# A minibinder for a Peptoniphilus SGNH hydrolase-type esterase domain-containing protein

The target was an SGNH hydrolase-type esterase domain-containing protein from Peptoniphilus.

Target sequence: MGKIVVNIVGDSIVNGNSFSKIESDKILFNNFGVNGEMSSNVLYRIDSLLDCDLLVLFYGLNDFLNGMSVDYVVENTEKILQKSKSKVLLCIPQMVNTKELRFIFNPEGINRKLEKLYDEYIKLNFNNFKILNFYYLLKEVELFDGIHPNEKTHEDMKKVFLEFLEVNYGFYK

Starting binder sequence: MSRRRGLSRAEVERLIRRLRRRLQELRQILRDRPERGDDDSEADQRAMLQIVRIRREIERLQQ

Modelled complex:
Amino acid sequence: MGKIVVNIVGDSIVNGNSFSKIESDKILFNNFGVNGEMSSNVLYRIDSLLDCDLLVLFYGLNDFLNGMSVDYVVENTEKILQKSKSKVLLCIPQMVNTKELRFIFNPEGINRKLEKLYDEYIKLNFNNFKILNFYYLLKEVELFDGIHPNEKTHEDMKKVFLEFLEVNYGFYK
Amino acid sequence: MSRRRGLSRAEVERLIRRLRRRLQELRQILRDRPERGDDDSEADQRAMLQIVRIRREIERLQQ
Repeated sequence: MGKIVVNIVGDSIVNGNSFSKIESDKILFNNFGVNGEMSSNVLYRIDSLLDCDLLVLFYGLNDFLNGMSVDYVVENTEKILQKSKSKVLLCIPQMVNTKELRFIFNPEGINRKLEKLYDEYIKLNFNNFKILNFYYLLKEVELFDGIHPNEKTHEDMKKVFLEFLEVNYGFYK
Repeated sequence: MSRRRGLSRAEVERLIRRLRRRLQELRQILRDRPERGDDDSEADQRAMLQIVRIRREIERLQQ
């Protein structure tokens, strides 16, 4: 009697309540969040995390905050897709708050890269992935520093994630 | 929210039931979609957005 195994891999947002402490009779959720990771860091360690029924990838904000291009993220994601024999869920992070970041970063540029990331992900020529677009689905977010979700936004993200799994995968049949 | 008049408890309950029925319909539409390439992902994104919005409205009405 084995549960469906979902490996969730990404950055500090994966470590938050959105993807933590999820109880299910049918699904084992393994949390592999590492604070500060970019897509390249996830690629570096992914080989040991591929043994699952669903691989959930949540990254991109740290890449863009460090000045990496959308193409950089897409290329790293493509390499992971090539390695995975299982279904992959590509998450696009929530928006950043441009007002809180206008003096430190180019925050509008980060949000434009999040939009472009969706446009590029749908072009990927693979048949084993779906896209969960938090940027699109959460039109309003509460961020305690302009980047990181507060508890309310984490709870909203968790609800969206679990709803997405229920309706888009046959795990709950 | 733009209106100042409140709904009765019965009206709120009927609205919630209608919203839950719509939510169930949207969920079924997504579950029944055949496996497709990326060309249909925009329609799936719009359906998920409706689901998220309806769920939030139900939560608001229950407060």

Every structure and binding effect described here was computed rather than measured.

## The two helices

The first mutant combined L30->V in binder helix 1 with L49->K and V52->F in helix 2, and it was predicted to bind worse than the starting design. V30 still touched target V167, and F52 added target L137 and E163 to valine's contact with V160. K49 hydrogen-bonded to the backbone of target Y136 but put a positive charge near target K139, where leucine had packed. The binder shifted, and its R31 lost a salt bridge to target E166. Repulsion or crowding may have contributed, though no substitution could be singled out. The starting design remained the current lead.

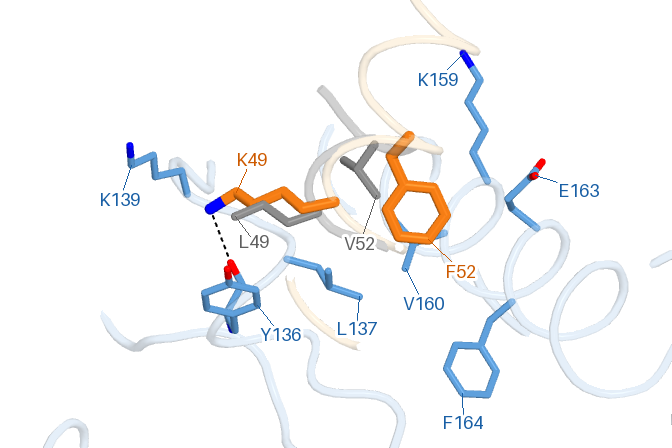
L49->K and V52->F, with old side chains in gray, new ones in orange, and target residues including Y136, L137, K139 and V160 in blue. Dashes in these pictures mark polar contacts in a single prediction; the description keeps to bonds found in a majority of the models.

Benchmarked against the current lead, the R27->N mutant ranked far lower for predicted binding. This helix 1 arginine had formed a salt bridge with target E163 and lain against V167. With asparagine, the binder could not be placed reliably on the target. A short, neutral side chain presumably lacked both the reach and the charge to pair with E163.

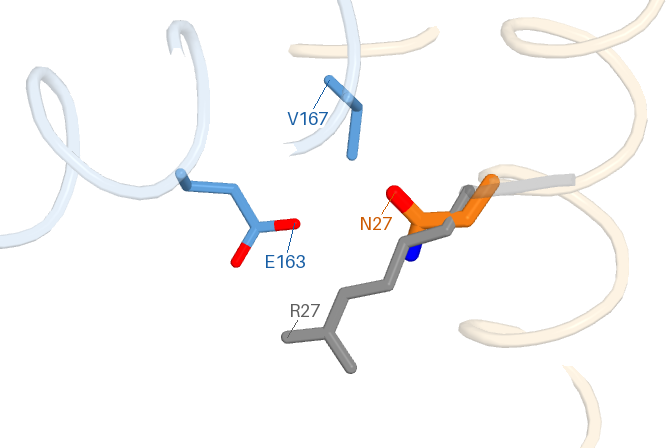
R27->N beside target E163 and V167, with the mutant laid onto the earlier design's pose.

Following L49->V in helix 2, predicted binding was reduced. Leucine had spanned target Y136, L137 and K139, whereas valine reached only Y136 and L137. Both side chains are hydrophobic, so the loss probably reflected valine's shorter reach, perhaps along with its poorer fit to a helix. Leucine was retained.

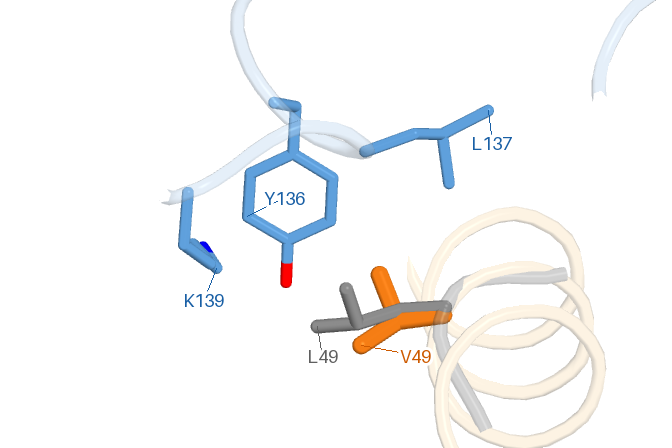
L49->V with target Y136, L137 and K139.

In the model, L30->M appeared to leave the binder no better or worse at binding. Methionine rested on target V167 as leucine had, suggesting that either nonpolar chain could serve here. Hydrogen bonds appeared elsewhere, from the backbone of binder E42 to target Y118 and from binder Q45 to the backbone of target N133, but brought no evident benefit. The substitution was not kept.

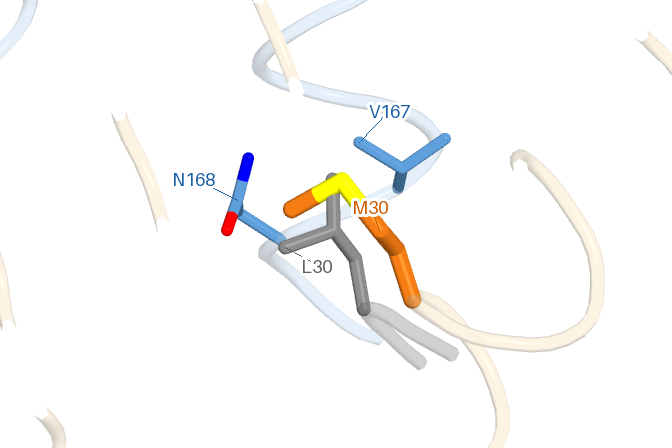
L30->M near target V167 and N168.

Predicted affinity after R31->D was greatly reduced. In helix 1, R31 had paired with target E166 and leaned on V167, but the mutant yielded no trustworthy bound arrangement. The likely cause was the charge reversal, which replaced a long positive partner for E166 with a short side chain that would repel it. The current lead was still the starting design.

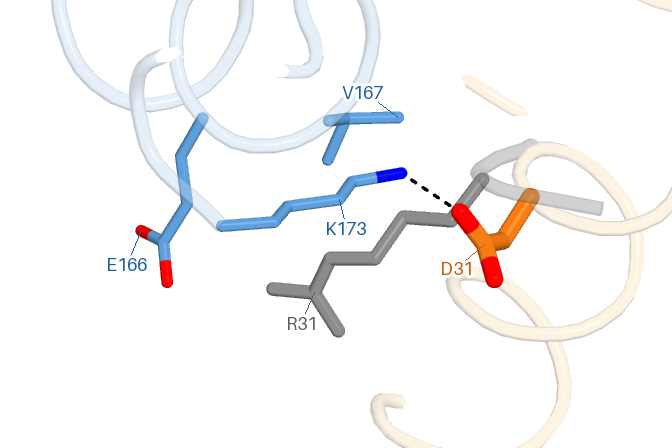
R31->D with target E166, V167 and K173.

## The connecting loop and the target strand

According to the structural model, D40->N increased binding. The aspartate, in the loop between the binder's helices, had made no lasting contact with the target. Asparagine settled against target strand residues K130 and I131 and hydrogen-bonded to the I131 backbone, while its own backbone bonded to target Y118. Neighboring binder D39 also gained a salt bridge to K130. A neutral side chain sheds water more easily than a carboxylate, which may have let the loop approach the strand. This mutant became the current lead.

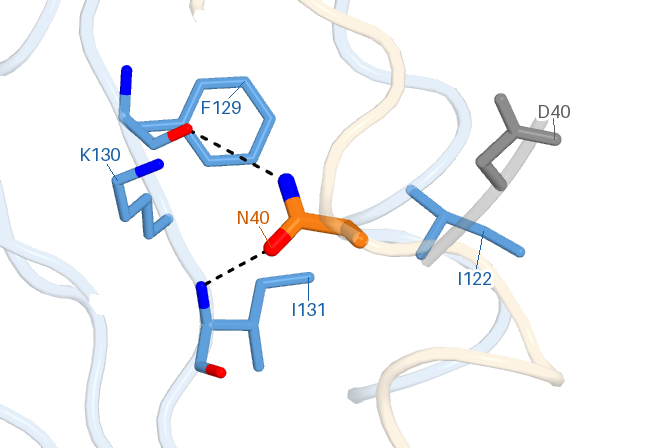
D40->N beside target F129, K130 and I131, with the old binder laid onto the new pose.

## The helical face and its edges

The R46->E mutant was predicted to bind about as well as the current lead. Arginine at this helix 2 position had only grazed target Y136, while glutamate hydrogen-bonded to it, and binder E35 picked up a salt bridge to target K87. Such polar contacts compete with water, which may explain why they added little. The substitution was set aside.

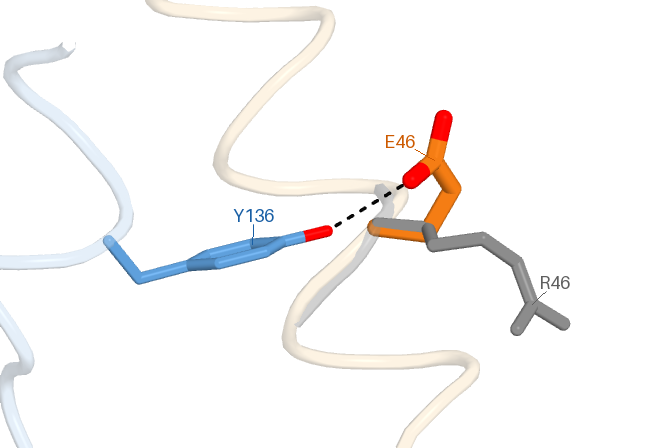
R46->E next to target Y136.

Compared with the current lead, the L49->F mutant ranked about equally for predicted binding. The ring covered the same target residues as leucine: Y136, L137 and K139. Together with the valine result, this suggested that the position needed enough nonpolar bulk to span the patch but gained nothing from more. Leucine stayed.

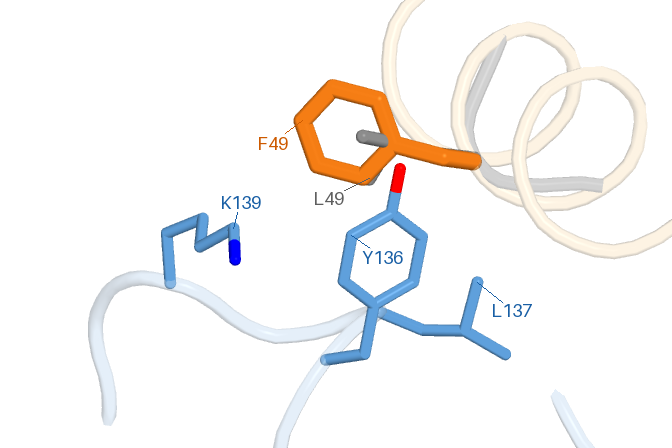
L49->F with target Y136, L137 and K139.

Following R55->M in helix 2, computed binding was enhanced. Although R55 had paired with target E163 in the starting design, in the current lead it lay against target K159, bringing like charges together. Methionine packed against both K159 and E163. It probably relieved the repulsion while covering the hydrocarbon stems of those side chains. Binder R56 now sat near the similarly charged target K152, but the mutant nevertheless became the current lead.

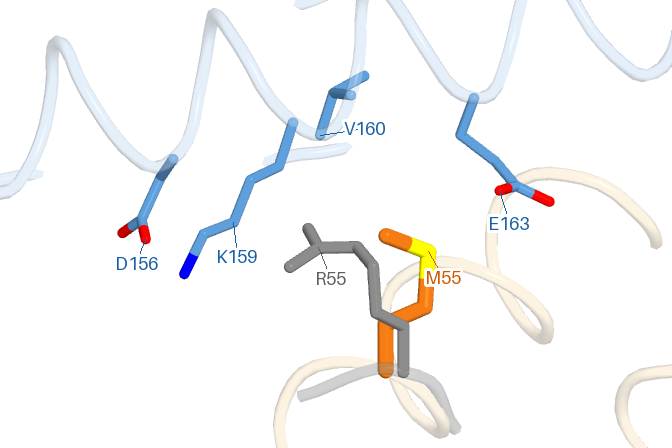
R55->M among target D156, K159, V160 and E163.

The next mutant carried Q24->E and P34->A in helix 1 and D44->S in helix 2, and in the model it appeared better at binding. Positions 24 and 44 made no persistent target contact before or after. A34 lightly brushed target K130 and N168, where proline had made no stable contact. These contacts did not explain the gain. Replacing proline might have eased the helix geometry, but no substitution was tested alone. All three were carried forward in the current lead.

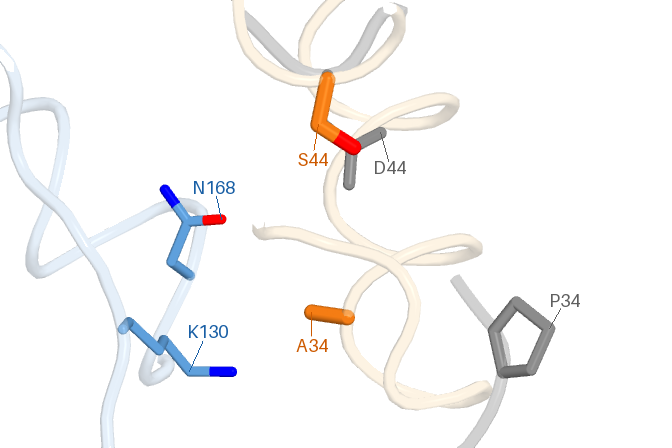
P34->A and D44->S with target K130 and N168, the old binder laid onto the new pose.

After L49->Y, V52->H and E59->N together in helix 2, predicted affinity fell sharply. Y49 kept leucine's partners, but H52 touched only target V160, where valine had also reached L137. N59 gave up glutamate's salt bridge to target K159 and scarcely touched that residue. The salt bridge from binder R27 to target E163 also disappeared, as did packing of binder I51 on E163 and binder M55 on K159. Added polarity on a hydrophobic patch and the lost charge pairs were plausible causes, but could not be separated. None of the substitutions was kept.

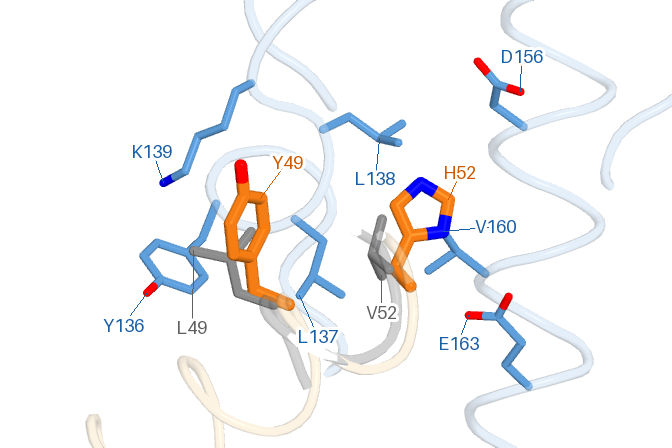
L49->Y and V52->H with target residues including Y136, L137, K139 and V160.

According to the structural model, M48->W left binding essentially unaffected. Tryptophan preserved this helix 2 position's contacts with target L137, E163 and F164 and extended to V167. Binder L30, however, lost its own contact with V167, so the larger ring may merely have traded one contact for another. The current lead kept methionine.

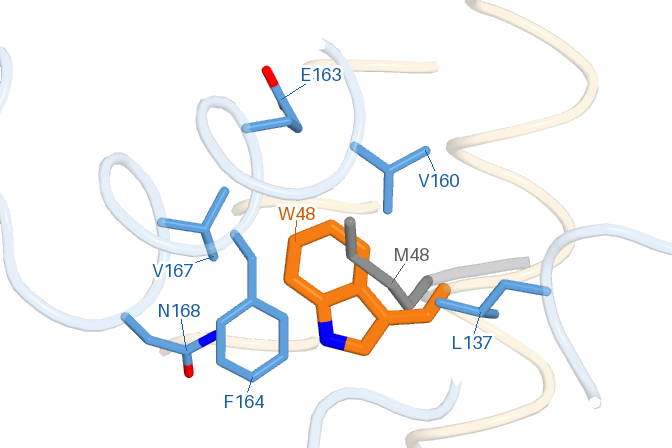
M48->W among target L137, E163, F164 and V167.

## The loop and its flanking helices

The N40->L mutant was predicted to bind much like the current lead. Asparagine had by now been hydrogen-bonding to the backbones of target F129 and I131, and through its own backbone to target Y118. Leucine lost those bonds and lay against F129 and I131, while binder Q45 lost touch with target Y136. Nonpolar packing may have compensated, or the earlier gain at this position may have come mainly from removing the negative charge. N40 was retained.

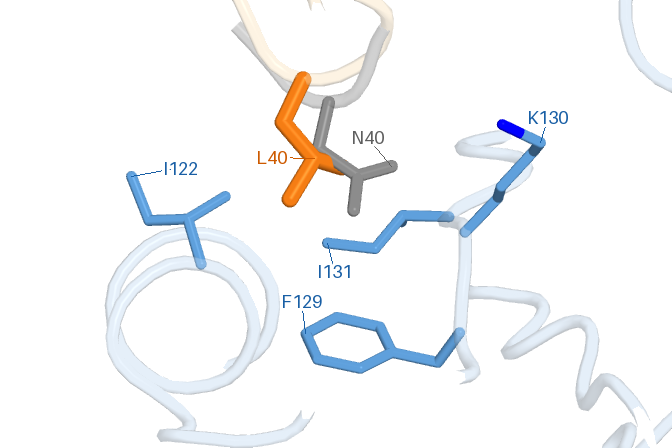
N40->L beside target I122, F129, K130 and I131.

A mutant combining D39->E in the loop with Q45->I and L49->A in helix 2 ranked far below the current lead for predicted binding. E39 preserved the salt bridge to target K130, and I45 preserved contact with target Y118 and Y136. A49, however, hardly reached target Y136 and L137 and lost K139. Binder N40 also lost its bond to target F129 and its packing on K130. A cost from shortening position 49 would agree with the valine result, although the other substitutions could have contributed. The mutant was discarded.

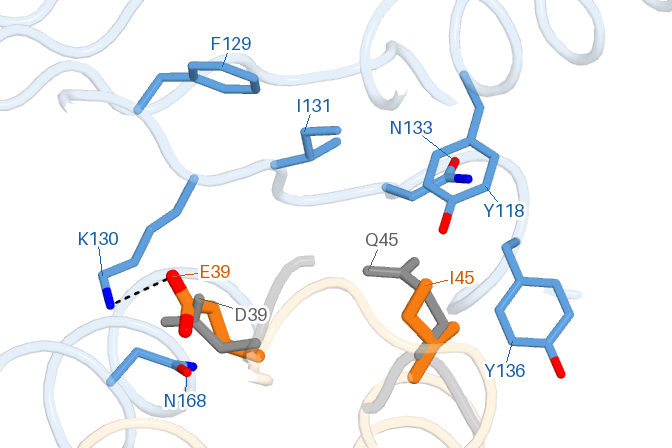
Q45->I and D39->E with target residues including Y118, K130 and Y136.

Following A34->L in helix 1 with M55->H and E59->M in helix 2, modelled binding was reduced. L34 made fuller contact with target N168 than alanine had. H55 hydrogen-bonded to target E163 but no longer covered K159, and M59 touched K159 without glutamate's salt bridge. Binder V52 also parted from target L137. Weaker engagement of K159 may have outweighed the new contacts, though the individual effects were unresolved. The current lead stood.

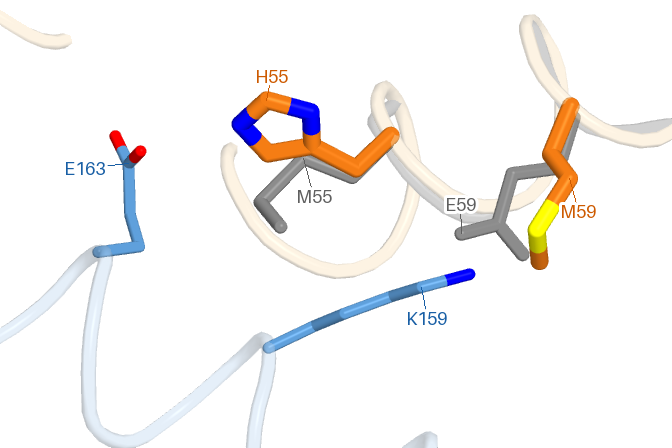
M55->H and E59->M beside target K159 and E163.

In the model, N40->R seemed to leave binding neither better nor worse. Of asparagine's partners, arginine kept only target F129, lying against it and bonding to its backbone. Asparagine, leucine and arginine had thus performed alike, which suggested that avoiding aspartate mattered more than any particular set of hydrogen bonds. N40 again stayed.

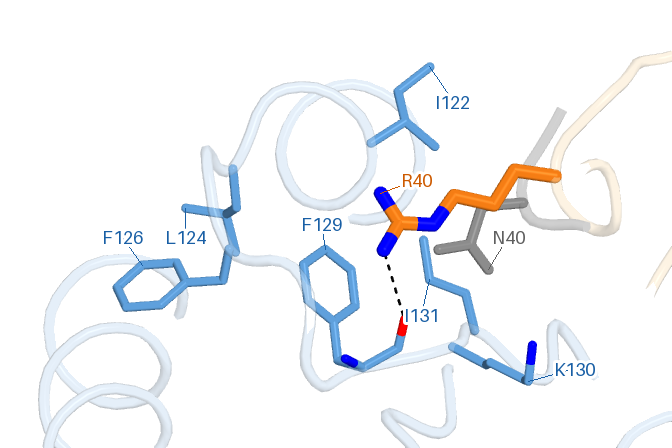
N40->R with target residues including F129, K130 and I131.

Predicted affinity after D39->S was improved. The loop aspartate had formed a salt bridge with target K130. Serine stayed against K130 and hydrogen-bonded to both it and target N168, linking the loop to a strand and a helix of the target. The small hydroxyl probably suited this junction because it could serve both partners at a lower desolvation cost. This mutant became the current lead.

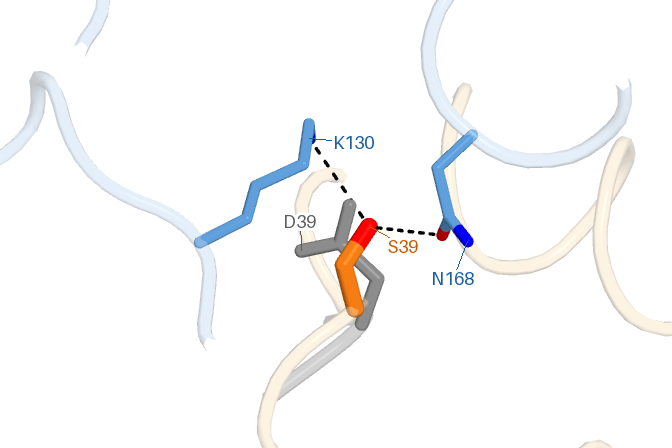
D39->S with target K130 and N168.

According to the structural model, R27->K left binding about the same. Lysine kept arginine's salt bridge to target E163 and its contact with V167, and it added a salt bridge to target E166, while binder I51 lost contact with E163. Set beside the asparagine result, this suggested that the position required a long, positive side chain and that either would do. The substitution was not adopted.

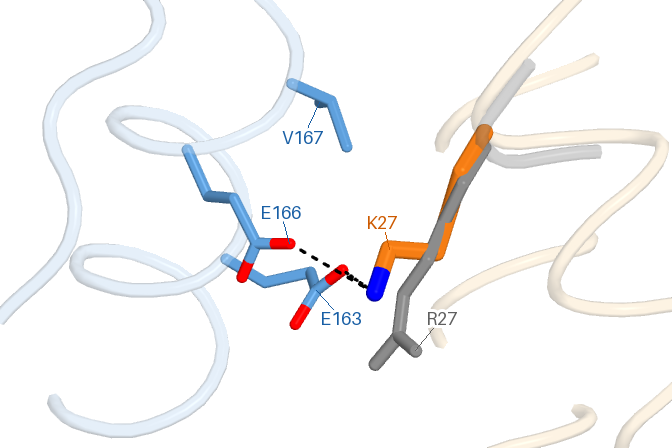
R27->K beside target E163, E166 and V167.

## The interface as a whole

The best design carried Q24->E, P34->A, D39->S, D40->N, D44->S and R55->M. It was predicted to bind far better than the starting design, and its interface was modelled with confidence.

Final binder sequence: MSRRRGLSRAEVERLIRRLRRRLEELRQILRDRAERGDSNSEASQRAMLQIVRIMREIERLQQ

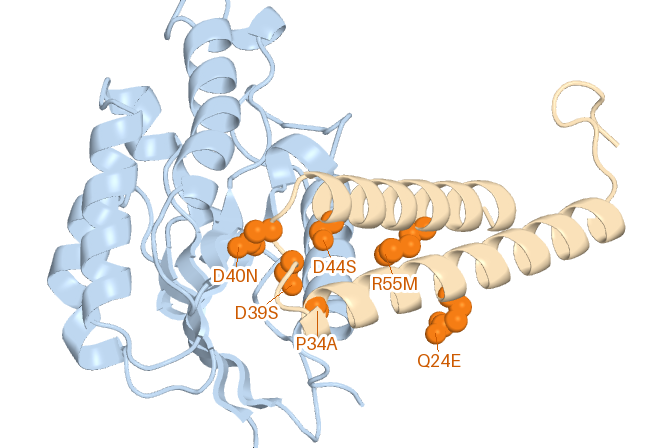
The final complex, with the target in pale blue, the binder in pale orange and the side chains that differ from the start as orange spheres.

On binder helix 1, the predictions favored long, positive side chains facing target E163 and E166: arginine or lysine at 27 and arginine at 31. Leucine or methionine at 30 covered target V167.

On helix 2, they favored a nonpolar face against target Y136, L137, V160 and F164, with methionine or tryptophan at 48 and leucine or phenylalanine at 49. Methionine was preferred to arginine at 55, beside target K159. Binder V52 and the salt bridge from binder E59 to K159 also seemed worth keeping, although they were changed only in combination with other positions.

In the loop, the predictions favored serine at 39 to join target K130 and N168, and accepted asparagine, leucine or arginine at 40. The features they disfavored were aspartate at either loop position, a short neutral residue at 27, an acidic one at 31, a small side chain at 49, and positive charge pressed against target K159 or, less certainly, K139.